Side-chain replacements in a nanobody against a fungal serine hydrolase domain

The target is a serine hydrolase domain-containing protein from Orbiliaceae.

Target sequence: MFSDDDEYLAYYDPYNAQSMLTALHQLEKYIEEEGPFDGFLGFSHGCALTSTLLLGRASEKSRVPWQNPFKCAIFLAAGGPLDWEALHNNKLIWLDKSYNRSMINIPTAHIWAMNDKWGPSMSAVLEQICAPQARHGIVHNEGHTVPGRRSPEVLRGAIKAIRRTLQEVDTIAS

Starting nanobody, numbered sequentially along the chain: QVQLVESGGGLVQPGRSLRLSCAASGYDVIYYVTAWYRQAPGKQRELVASIFSTGFTDYADSVKGRFTISRDNGKNTVYLQMNSLKPEDTAVYYCNVRSSNYWGQGTQVTVSS

Folding the sequences together gives this model.
Amino acid sequence: MFSDDDEYLAYYDPYNAQSMLTALHQLEKYIEEEGPFDGFLGFSHGCALTSTLLLGRASEKSRVPWQNPFKCAIFLAAGGPLDWEALHNNKLIWLDKSYNRSMINIPTAHIWAMNDKWGPSMSAVLEQICAPQARHGIVHNEGHTVPGRRSPEVLRGAIKAIRRTLQEVDTIAS
Amino acid sequence: QVQLVESGGGLVQPGRSLRLSCAASGYDVIYYVTAWYRQAPGKQRELVASIFSTGFTDYADSVKGRFTISRDNGKNTVYLQMNSLKPEDTAVYYCNVRSSNYWGQGTQVTVSS
Repeated sequence: MFSDDDEYLAYYDPYNAQSMLTALHQLEKYIEEEGPFDGFLGFSHGCALTSTLLLGRASEKSRVPWQNPFKCAIFLAAGGPLDWEALHNNKLIWLDKSYNRSMINIPTAHIWAMNDKWGPSMSAVLEQICAPQARHGIVHNEGHTVPGRRSPEVLRGAIKAIRRTLQEVDTIAS
Repeated sequence: QVQLVESGGGLVQPGRSLRLSCAASGYDVIYYVTAWYRQAPGKQRELVASIFSTGFTDYADSVKGRFTISRDNGKNTVYLQMNSLKPEDTAVYYCNVRSSNYWGQGTQVTVSS
């Protein structure tokens, strides 16, 4: 979020389902009270929470045609989404490559590393569940970080992915 | 197509209880914030209670401790249990998907001797 979403993640334990539900509630309440927003910009665990919320609202069972809380999303070194129904049954289940039930359809940018020590597979799963016609990305080798200190080409690629994502917001919104 | 149907309103004496139901179709209540609003004659519609997709709940100060919002996910239905009713609770009660234009038709609650 282009706002103060770190407050919602300050008390976050990824091994505790109730802690995850509390963080998701605080995010949902913030969006309902202060939104809508132009975009989301997140890193690591913040991406996991936001993608979980967005994916739930993209479900075929959730057909409310309403304002998307974000017009676009930029995911840096992202954690992957959780199974929403399992979480409500107090179980932590991270989605994997077999997931294919619904899709995040807003413009997205995905910047992540194959050598991320926290597991590039979660970033790959998140990218996979975003609409391919509306996603842009770069995979780099700079580890779990916002990239570009070591490679001008990686920096340019990340900026290009972000710019294309922002440009598509204007096209879709008009 | 999204549809919300309220029921359970009526005329009751002060201090009694009512349970309102909001039967939802066209969406699954576990993915959205569903709320009860009320509107008394000549007054603005006010938020009474919300149940978030996470199952957490919020209440207006005027109803805290007396009203309880809940849901039955299997029936796709949201409830408002209203205890210790006061004449000031007299209003039409509406169910709504928050941040949307989807509203029910309303159900009248009248609290009077």

All structures and effects described here come from computational prediction and assessment of the binding interface, not from measurement.

Variant 1. What does S53E, in the nanobody's CDR2, do to the starting design? Prediction: It is expected to reduce affinity greatly, and no reliable pose emerges. Ser53 hydrogen-bonds to target Glu28 and His88 through backbone contacts, adds another bond to Glu28 and rests against Trp84. Glutamate probably crowds this spot and brings its negative charge too near Glu28. The starting design remains the incumbent, the best so far.

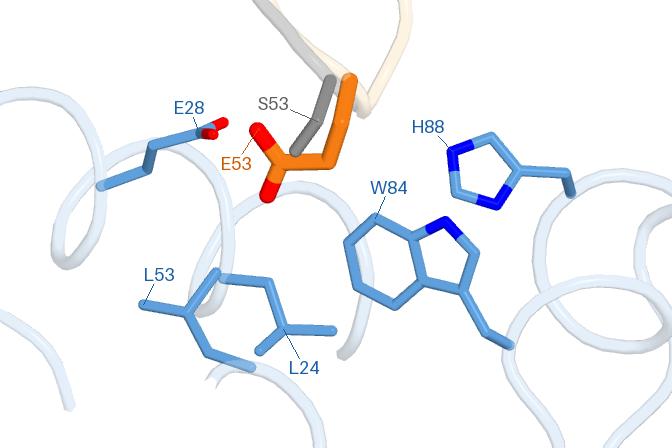
S53E, laid onto the earlier pose near target Glu28, Trp84 and His88, with the old side chain gray, the new one orange and target residues blue. Throughout, dashed lines are the polar contacts of just the one model drawn; the discussion ignores those that don't recur across predictions.

Variant 2. How do Y32N in CDR1 and F52N in CDR2 fare together? Prediction: A large loss of affinity is expected, with the binding position uncertain. The binder's Tyr32 lies against target loop residues Ser62 and Val64, while its Phe52 covers helical His25, Glu28 and Lys29. Small, polar asparagines probably cannot replace these broad ring surfaces, though either replacement could be responsible. Neither is kept.

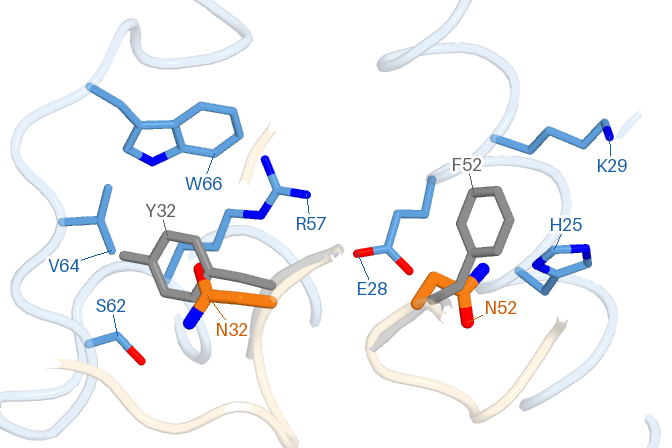
Y32N and F52N, laid onto the earlier pose near target His25, Glu28, Lys29, Ser62 and Val64.

Variant 3. What follows from D28S and Y32F in CDR1, with F52Y in CDR2? Prediction: The combination is expected to enhance affinity. The binder's Phe32 keeps target Val64 and trades Ser62 for Arg57, Glu60 and Trp66, while Tyr52 retains the contacts of Phe52. Binder Asp28 only grazed target Lys61, and Ser28 only grazes Glu60. The wider packing at position 32 may help, but no single replacement can be credited. All three enter the new incumbent.

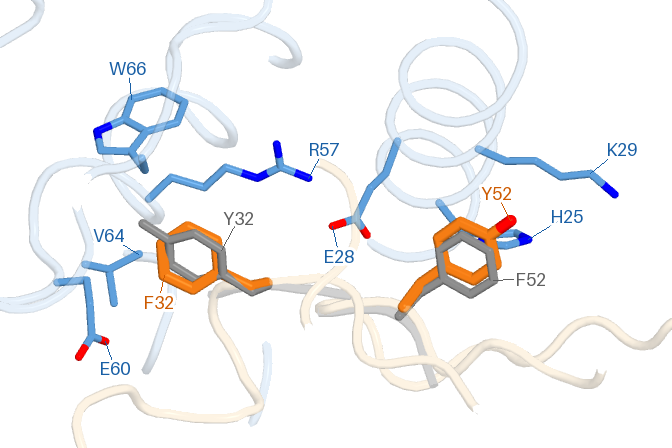
Y32F and F52Y with target His25, Glu28, Lys29, Arg57, Glu60, Val64 and Trp66.

Variant 4. What happens when CDR2 receives Y52L and T54H? Prediction: Affinity is expected to fall sharply, and the complex cannot be modelled with confidence. The incumbent's Tyr52 and Thr54 both touch target His25, with Thr54 also nestling against Leu21 and Leu24. Leucine gives up a flat ring, and histidine may be too bulky for the threonine's place. The incumbent stands.

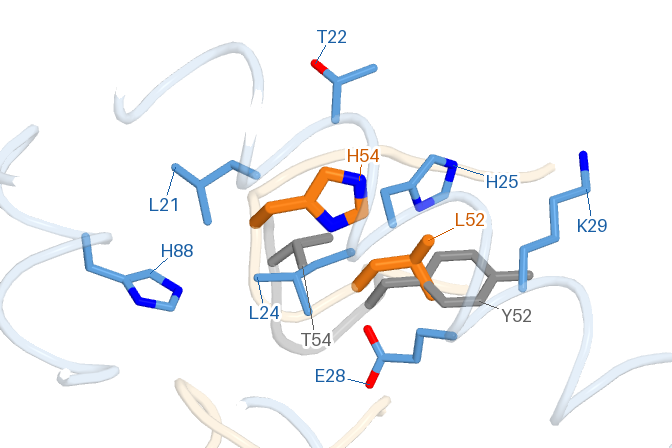
Y52L and T54H, laid onto the earlier pose near target Leu21, Leu24, His25, Glu28 and Lys29.

Variant 5. What is the effect of I30L, S53Y and S99E, one in each CDR? Prediction: They are expected to reduce affinity substantially, leaving no trustworthy pose. In the incumbent, Ile30 makes a backbone hydrogen bond with target Trp84, Ser53 bonds to Glu28 and His88, and Ser99 bonds to Glu32. Tyrosine may overfill position 53, and glutamate at 99 would face a like charge. All three are dropped.

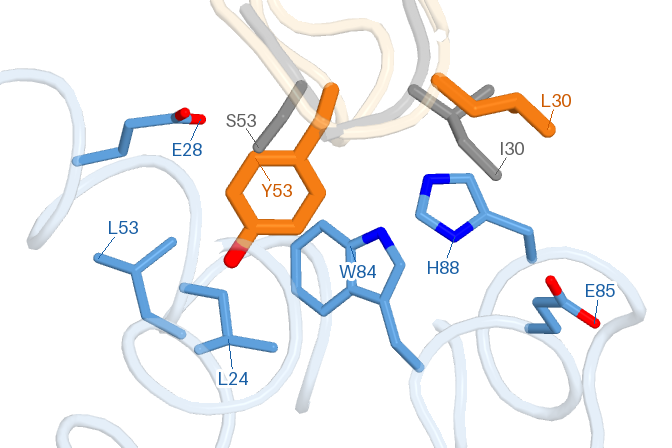
I30L and S53Y, laid onto the earlier pose near target Glu28, Trp84, Glu85 and His88.

Variant 6. How does the binder respond to Y31L in CDR1, with T54N and D58E in CDR2? Prediction: Much weaker binding is expected, and the pose is unreliable. The incumbent's Tyr31 contacts target Gly56, Glu60 and Trp84 and hydrogen-bonds to Glu85, a bond leucine's side chain cannot make. Asparagine puts a more polar group beside target Leu21 and Leu24. Lengthening binder Asp58 could disturb its salt bridge with target Lys29, close to acidic Glu33. The causes cannot be separated, and nothing is retained.

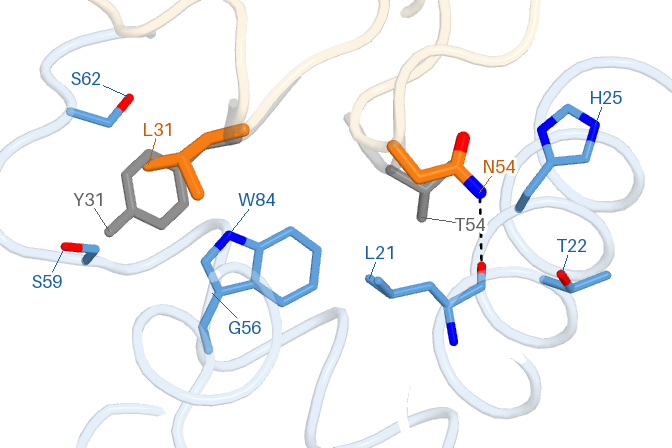
Y31L and T54N with target Leu21, Thr22, His25, Gly56, Ser59 and Trp84.

Variant 7. What comes of Y31W in CDR1 and F56Y in CDR2? Prediction: This pair is expected to reduce affinity. The binder's Trp31 still meets target Gly56 and Trp84 but loses the Glu60 contact and the hydrogen bond to Glu85. Its Tyr56 keeps the packing against target Leu21, Thr22 and His25 and adds hydrogen bonds to Gln18 and Thr22. The losses at 31 may outweigh those additions. The incumbent is unchanged.

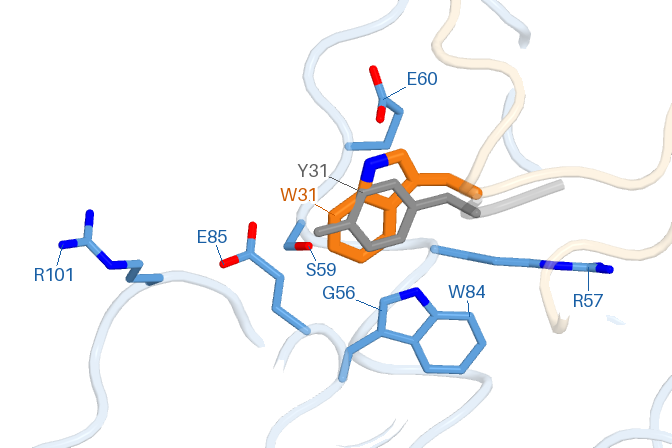
Y31W with target Gly56, Glu60, Trp84 and Glu85.

Variant 8. What does V33I in CDR1 do on its own? Prediction: Enhanced affinity is expected. Like valine, the binder's Ile33 lies against helical target residues Glu28 and Glu32. Elsewhere, binder Tyr31 gains a backbone hydrogen bond with target Arg57, and binder Tyr102 bonds to the backbone of Arg63. With the direct partners unchanged, the benefit may come from a small adjustment in how the loops sit. This variant becomes the incumbent.

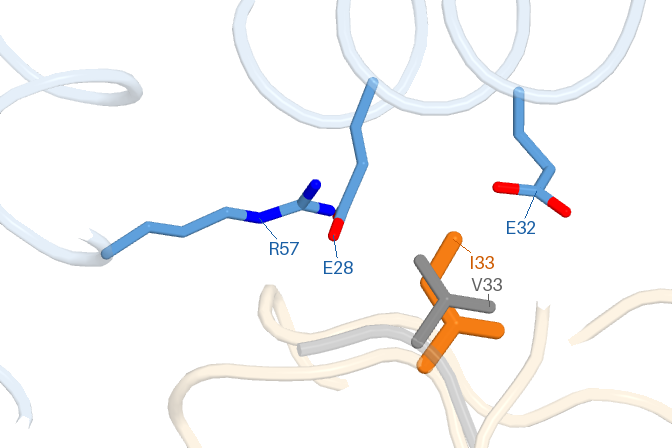
V33I with target Glu28, Glu32 and Arg57.

Variant 9. How does I30R in CDR1 compare with the incumbent? Prediction: The replacement is expected to reduce affinity. The binder's Arg30 forms a salt bridge with target Glu85 but gives up isoleucine's backbone hydrogen bond with Trp84 and its packing on His88. The bond between binder Tyr31 and target Arg57 also disappears. In this setting, the charge pair apparently does not repay those losses, and Ile30 stays.

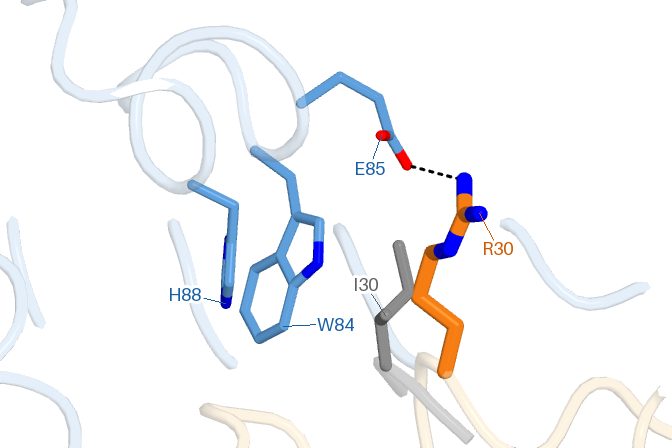
I30R with target Trp84, Glu85 and His88.

Variant 10. What results from Y27F and F32Y in CDR1, plus S99T in CDR3? Prediction: Affinity is expected to decline. The binder's Phe27 still touches target Val64, while its Tyr32 gains a hydrogen bond to Ser62 but leaves Trp66. Thr99 hardly reaches target Glu32, to which serine was hydrogen-bonded, and binder Arg98 loses that partner too. A looser hold on Trp66 and Glu32 could explain the result. None is adopted.

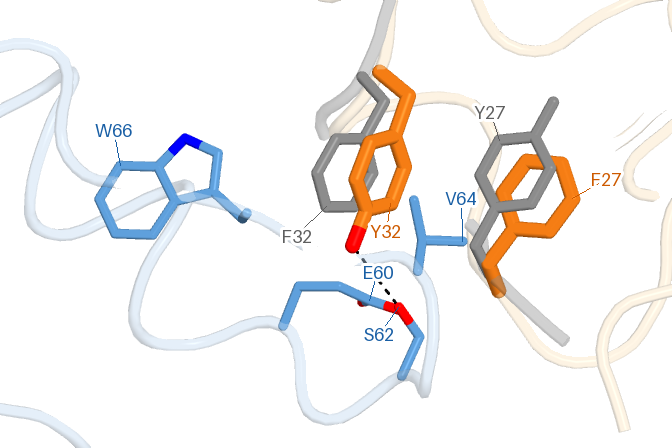
Y27F and F32Y with target Glu60, Ser62, Val64 and Trp66.

Variant 11. What do Y31K in CDR1 and Y52N and S53T in CDR2 do together? Prediction: They are expected to reduce affinity severely, with no dependable pose. Two binder rings go at once: Tyr31, between target Glu60 and Trp84, and Tyr52, over His25, Glu28 and Lys29. Threonine preserves a hydroxyl at 53, but its methyl group could disturb the bonds to target Glu28. Any of these may contribute, and the incumbent holds.

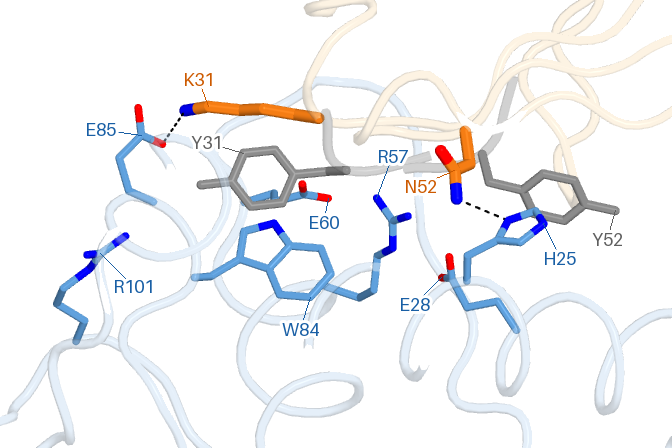
Y31K and Y52N with target His25, Glu28, Arg57, Glu60, Trp84 and Glu85.

Variant 12. What happens when I30R is paired with I33A in CDR1? Prediction: Together they are expected to enhance affinity. The binder's Arg30 again pairs with target Glu85, and Ala33 keeps Glu32 while releasing Glu28. Binder Val2, in the framework, and Tyr27 gain contact with target Trp66, and Gly26 gains a backbone hydrogen bond with Ser62, although Tyr31 loses Gly56 and Arg57. Only Ala33 distinguishes this design from variant 9, so alanine is favored over isoleucine when Arg30 is present, perhaps because it lets CDR1 settle differently. Both replacements join the incumbent.

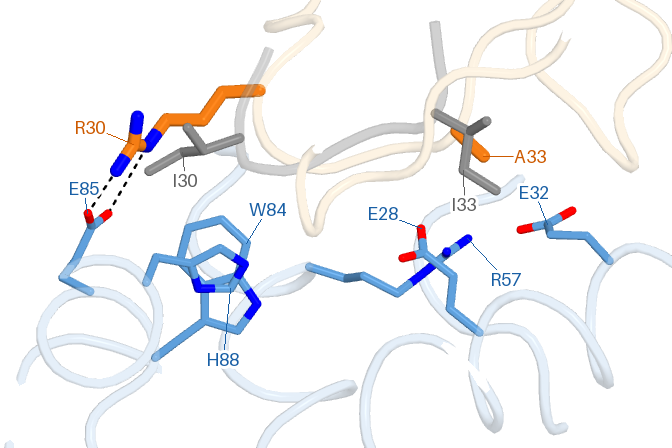
I30R and I33A with target Glu28, Glu32, Trp84, Glu85 and His88.

Variant 13. What is the effect of Y31N in CDR1? Prediction: Reduced affinity is expected. The binder's Tyr31 now spans target Ser59, Glu60 and Trp84, whereas asparagine reaches only Glu60, forming a hydrogen bond there. Bonds from binder Ser28 to target Glu60 and from binder Thr54 to target His25 also vanish. One new polar contact seems a poor exchange for the ring's reach, and Tyr31 is retained.

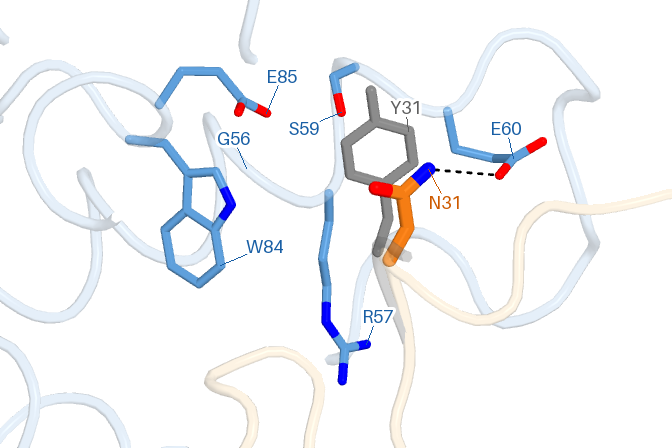
Y31N with target Ser59, Glu60 and Trp84.

Variant 14. How do Y52R in CDR2 and S99N in CDR3 fare? Prediction: A steep drop in affinity is expected, and no pose is convincing. The incumbent's Tyr52 covers target His25, Glu28, Lys29 and Glu32, and its Ser99 hydrogen-bonds to Glu32. Arginine might seem suited to the glutamates, but it removes the ring and brings positive charge near Lys29. Asparagine may also misplace the bond at 99. Neither is carried forward.

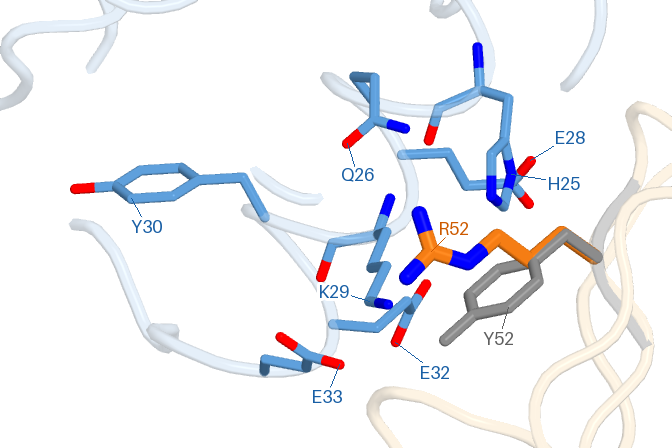
Y52R, laid onto the earlier pose near target His25, Glu28, Lys29 and Glu32.

Variant 15. What follows from F56M in CDR2 and Y102I in CDR3? Prediction: The pair is expected to reduce affinity greatly. Yet the binder's Met56 keeps target Leu21 and His25 and adds Thr22, and its Ile102 still touches Trp66. The contacts do not explain the loss, although aliphatic side chains may fit these surfaces less closely than rings. The incumbent stays.

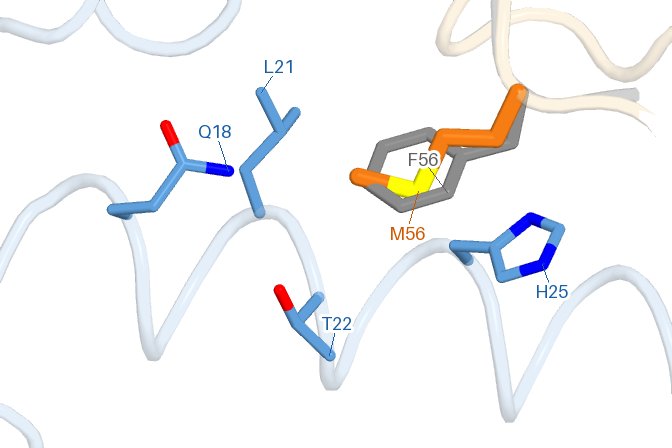
F56M with target Gln18, Leu21, Thr22 and His25.

Variant 16. What does Y102L in CDR3 do alone? Prediction: Affinity is expected to suffer a large decrease. The binder's Tyr102 rests on target Trp66, while leucine loses that contact and merely brushes Val64. Together with variant 15, this suggests that the target loop prefers an aromatic partner here and that hydrophobicity alone is insufficient. Tyr102 is kept.

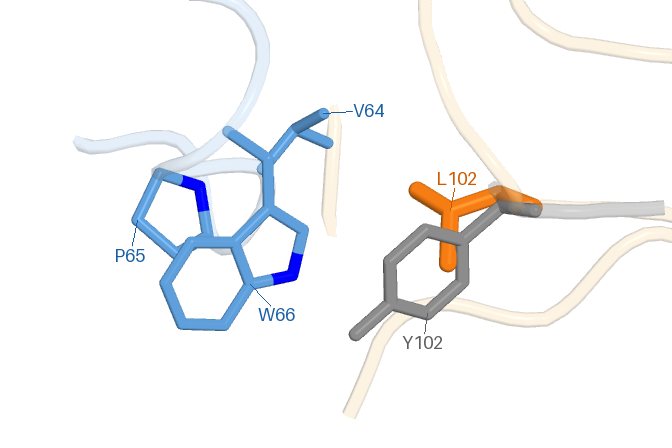
Y102L with target Val64, Pro65 and Trp66.

Variant 17. How does F32Y in CDR1 fare alone? Prediction: It is expected to reduce affinity sharply. Both rings contact the same target residues, Arg57, Glu60, Val64, Trp66 and Gln67, so the contacts offer no explanation. The added hydroxyl may be costly to accommodate without a hydrogen-bond partner. The result isolates a preference for phenylalanine that agrees with variants 3 and 10, and Phe32 remains.

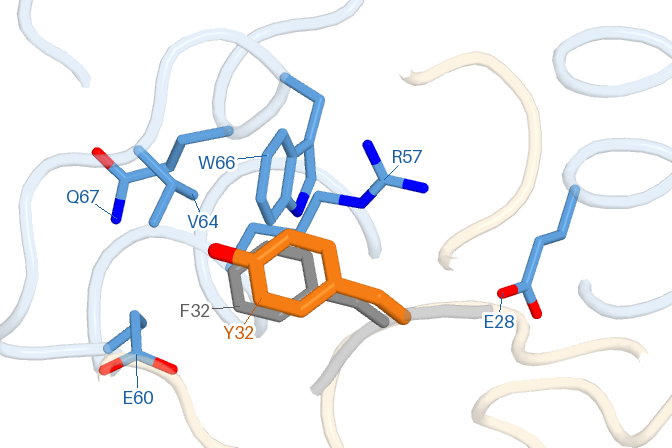
F32Y with target Arg57, Glu60, Val64, Trp66 and Gln67.

The best design is variant 12, which differs from the start by D28S, I30R, Y32F, V33A and F52Y. Its interface is modelled with confidence, and its predicted affinity is far higher than that of the starting nanobody.

Final sequence: QVQLVESGGGLVQPGRSLRLSCAASGYSVRYFATAWYRQAPGKQRELVASIYSTGFTDYADSVKGRFTISRDNGKNTVYLQMNSLKPEDTAVYYCNVRSSNYWGQGTQVTVSS

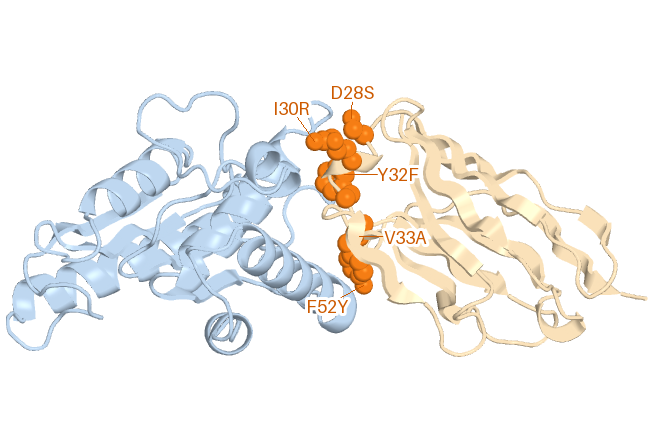
The whole final complex, with the target pale blue, the binder pale orange and side chains that differ from the start as orange spheres.

Against this target, the predictions favor aromatic side chains at three binder positions tested individually: phenylalanine at 32 and tyrosine at 102, both against target Trp66, and tyrosine at 31, spanning Ser59, Glu60 and Trp84. Rings at binder positions 52 and 56 also appear to suit the helical surface around target His25, though that evidence comes from combined replacements.

Near the target's Glu28 and Glu32, the predictions favor small hydrogen-bonding side chains, most clearly binder Ser53 and more tentatively Ser99. The best design also keeps Thr54 against target Leu21, Leu24 and His25, and Asp58 paired with target Lys29. Binder positions 30 and 33 are best chosen together, since the Arg30 salt bridge to target Glu85 accompanies a predicted gain with Ala33 and a loss with Ile33.

The predictions argue against acidic or bulky residues at binder position 53, a hydroxyl on the ring at 32, and trading the interface's aromatic rings for aliphatic or polar side chains, even where a new hydrogen bond is on offer.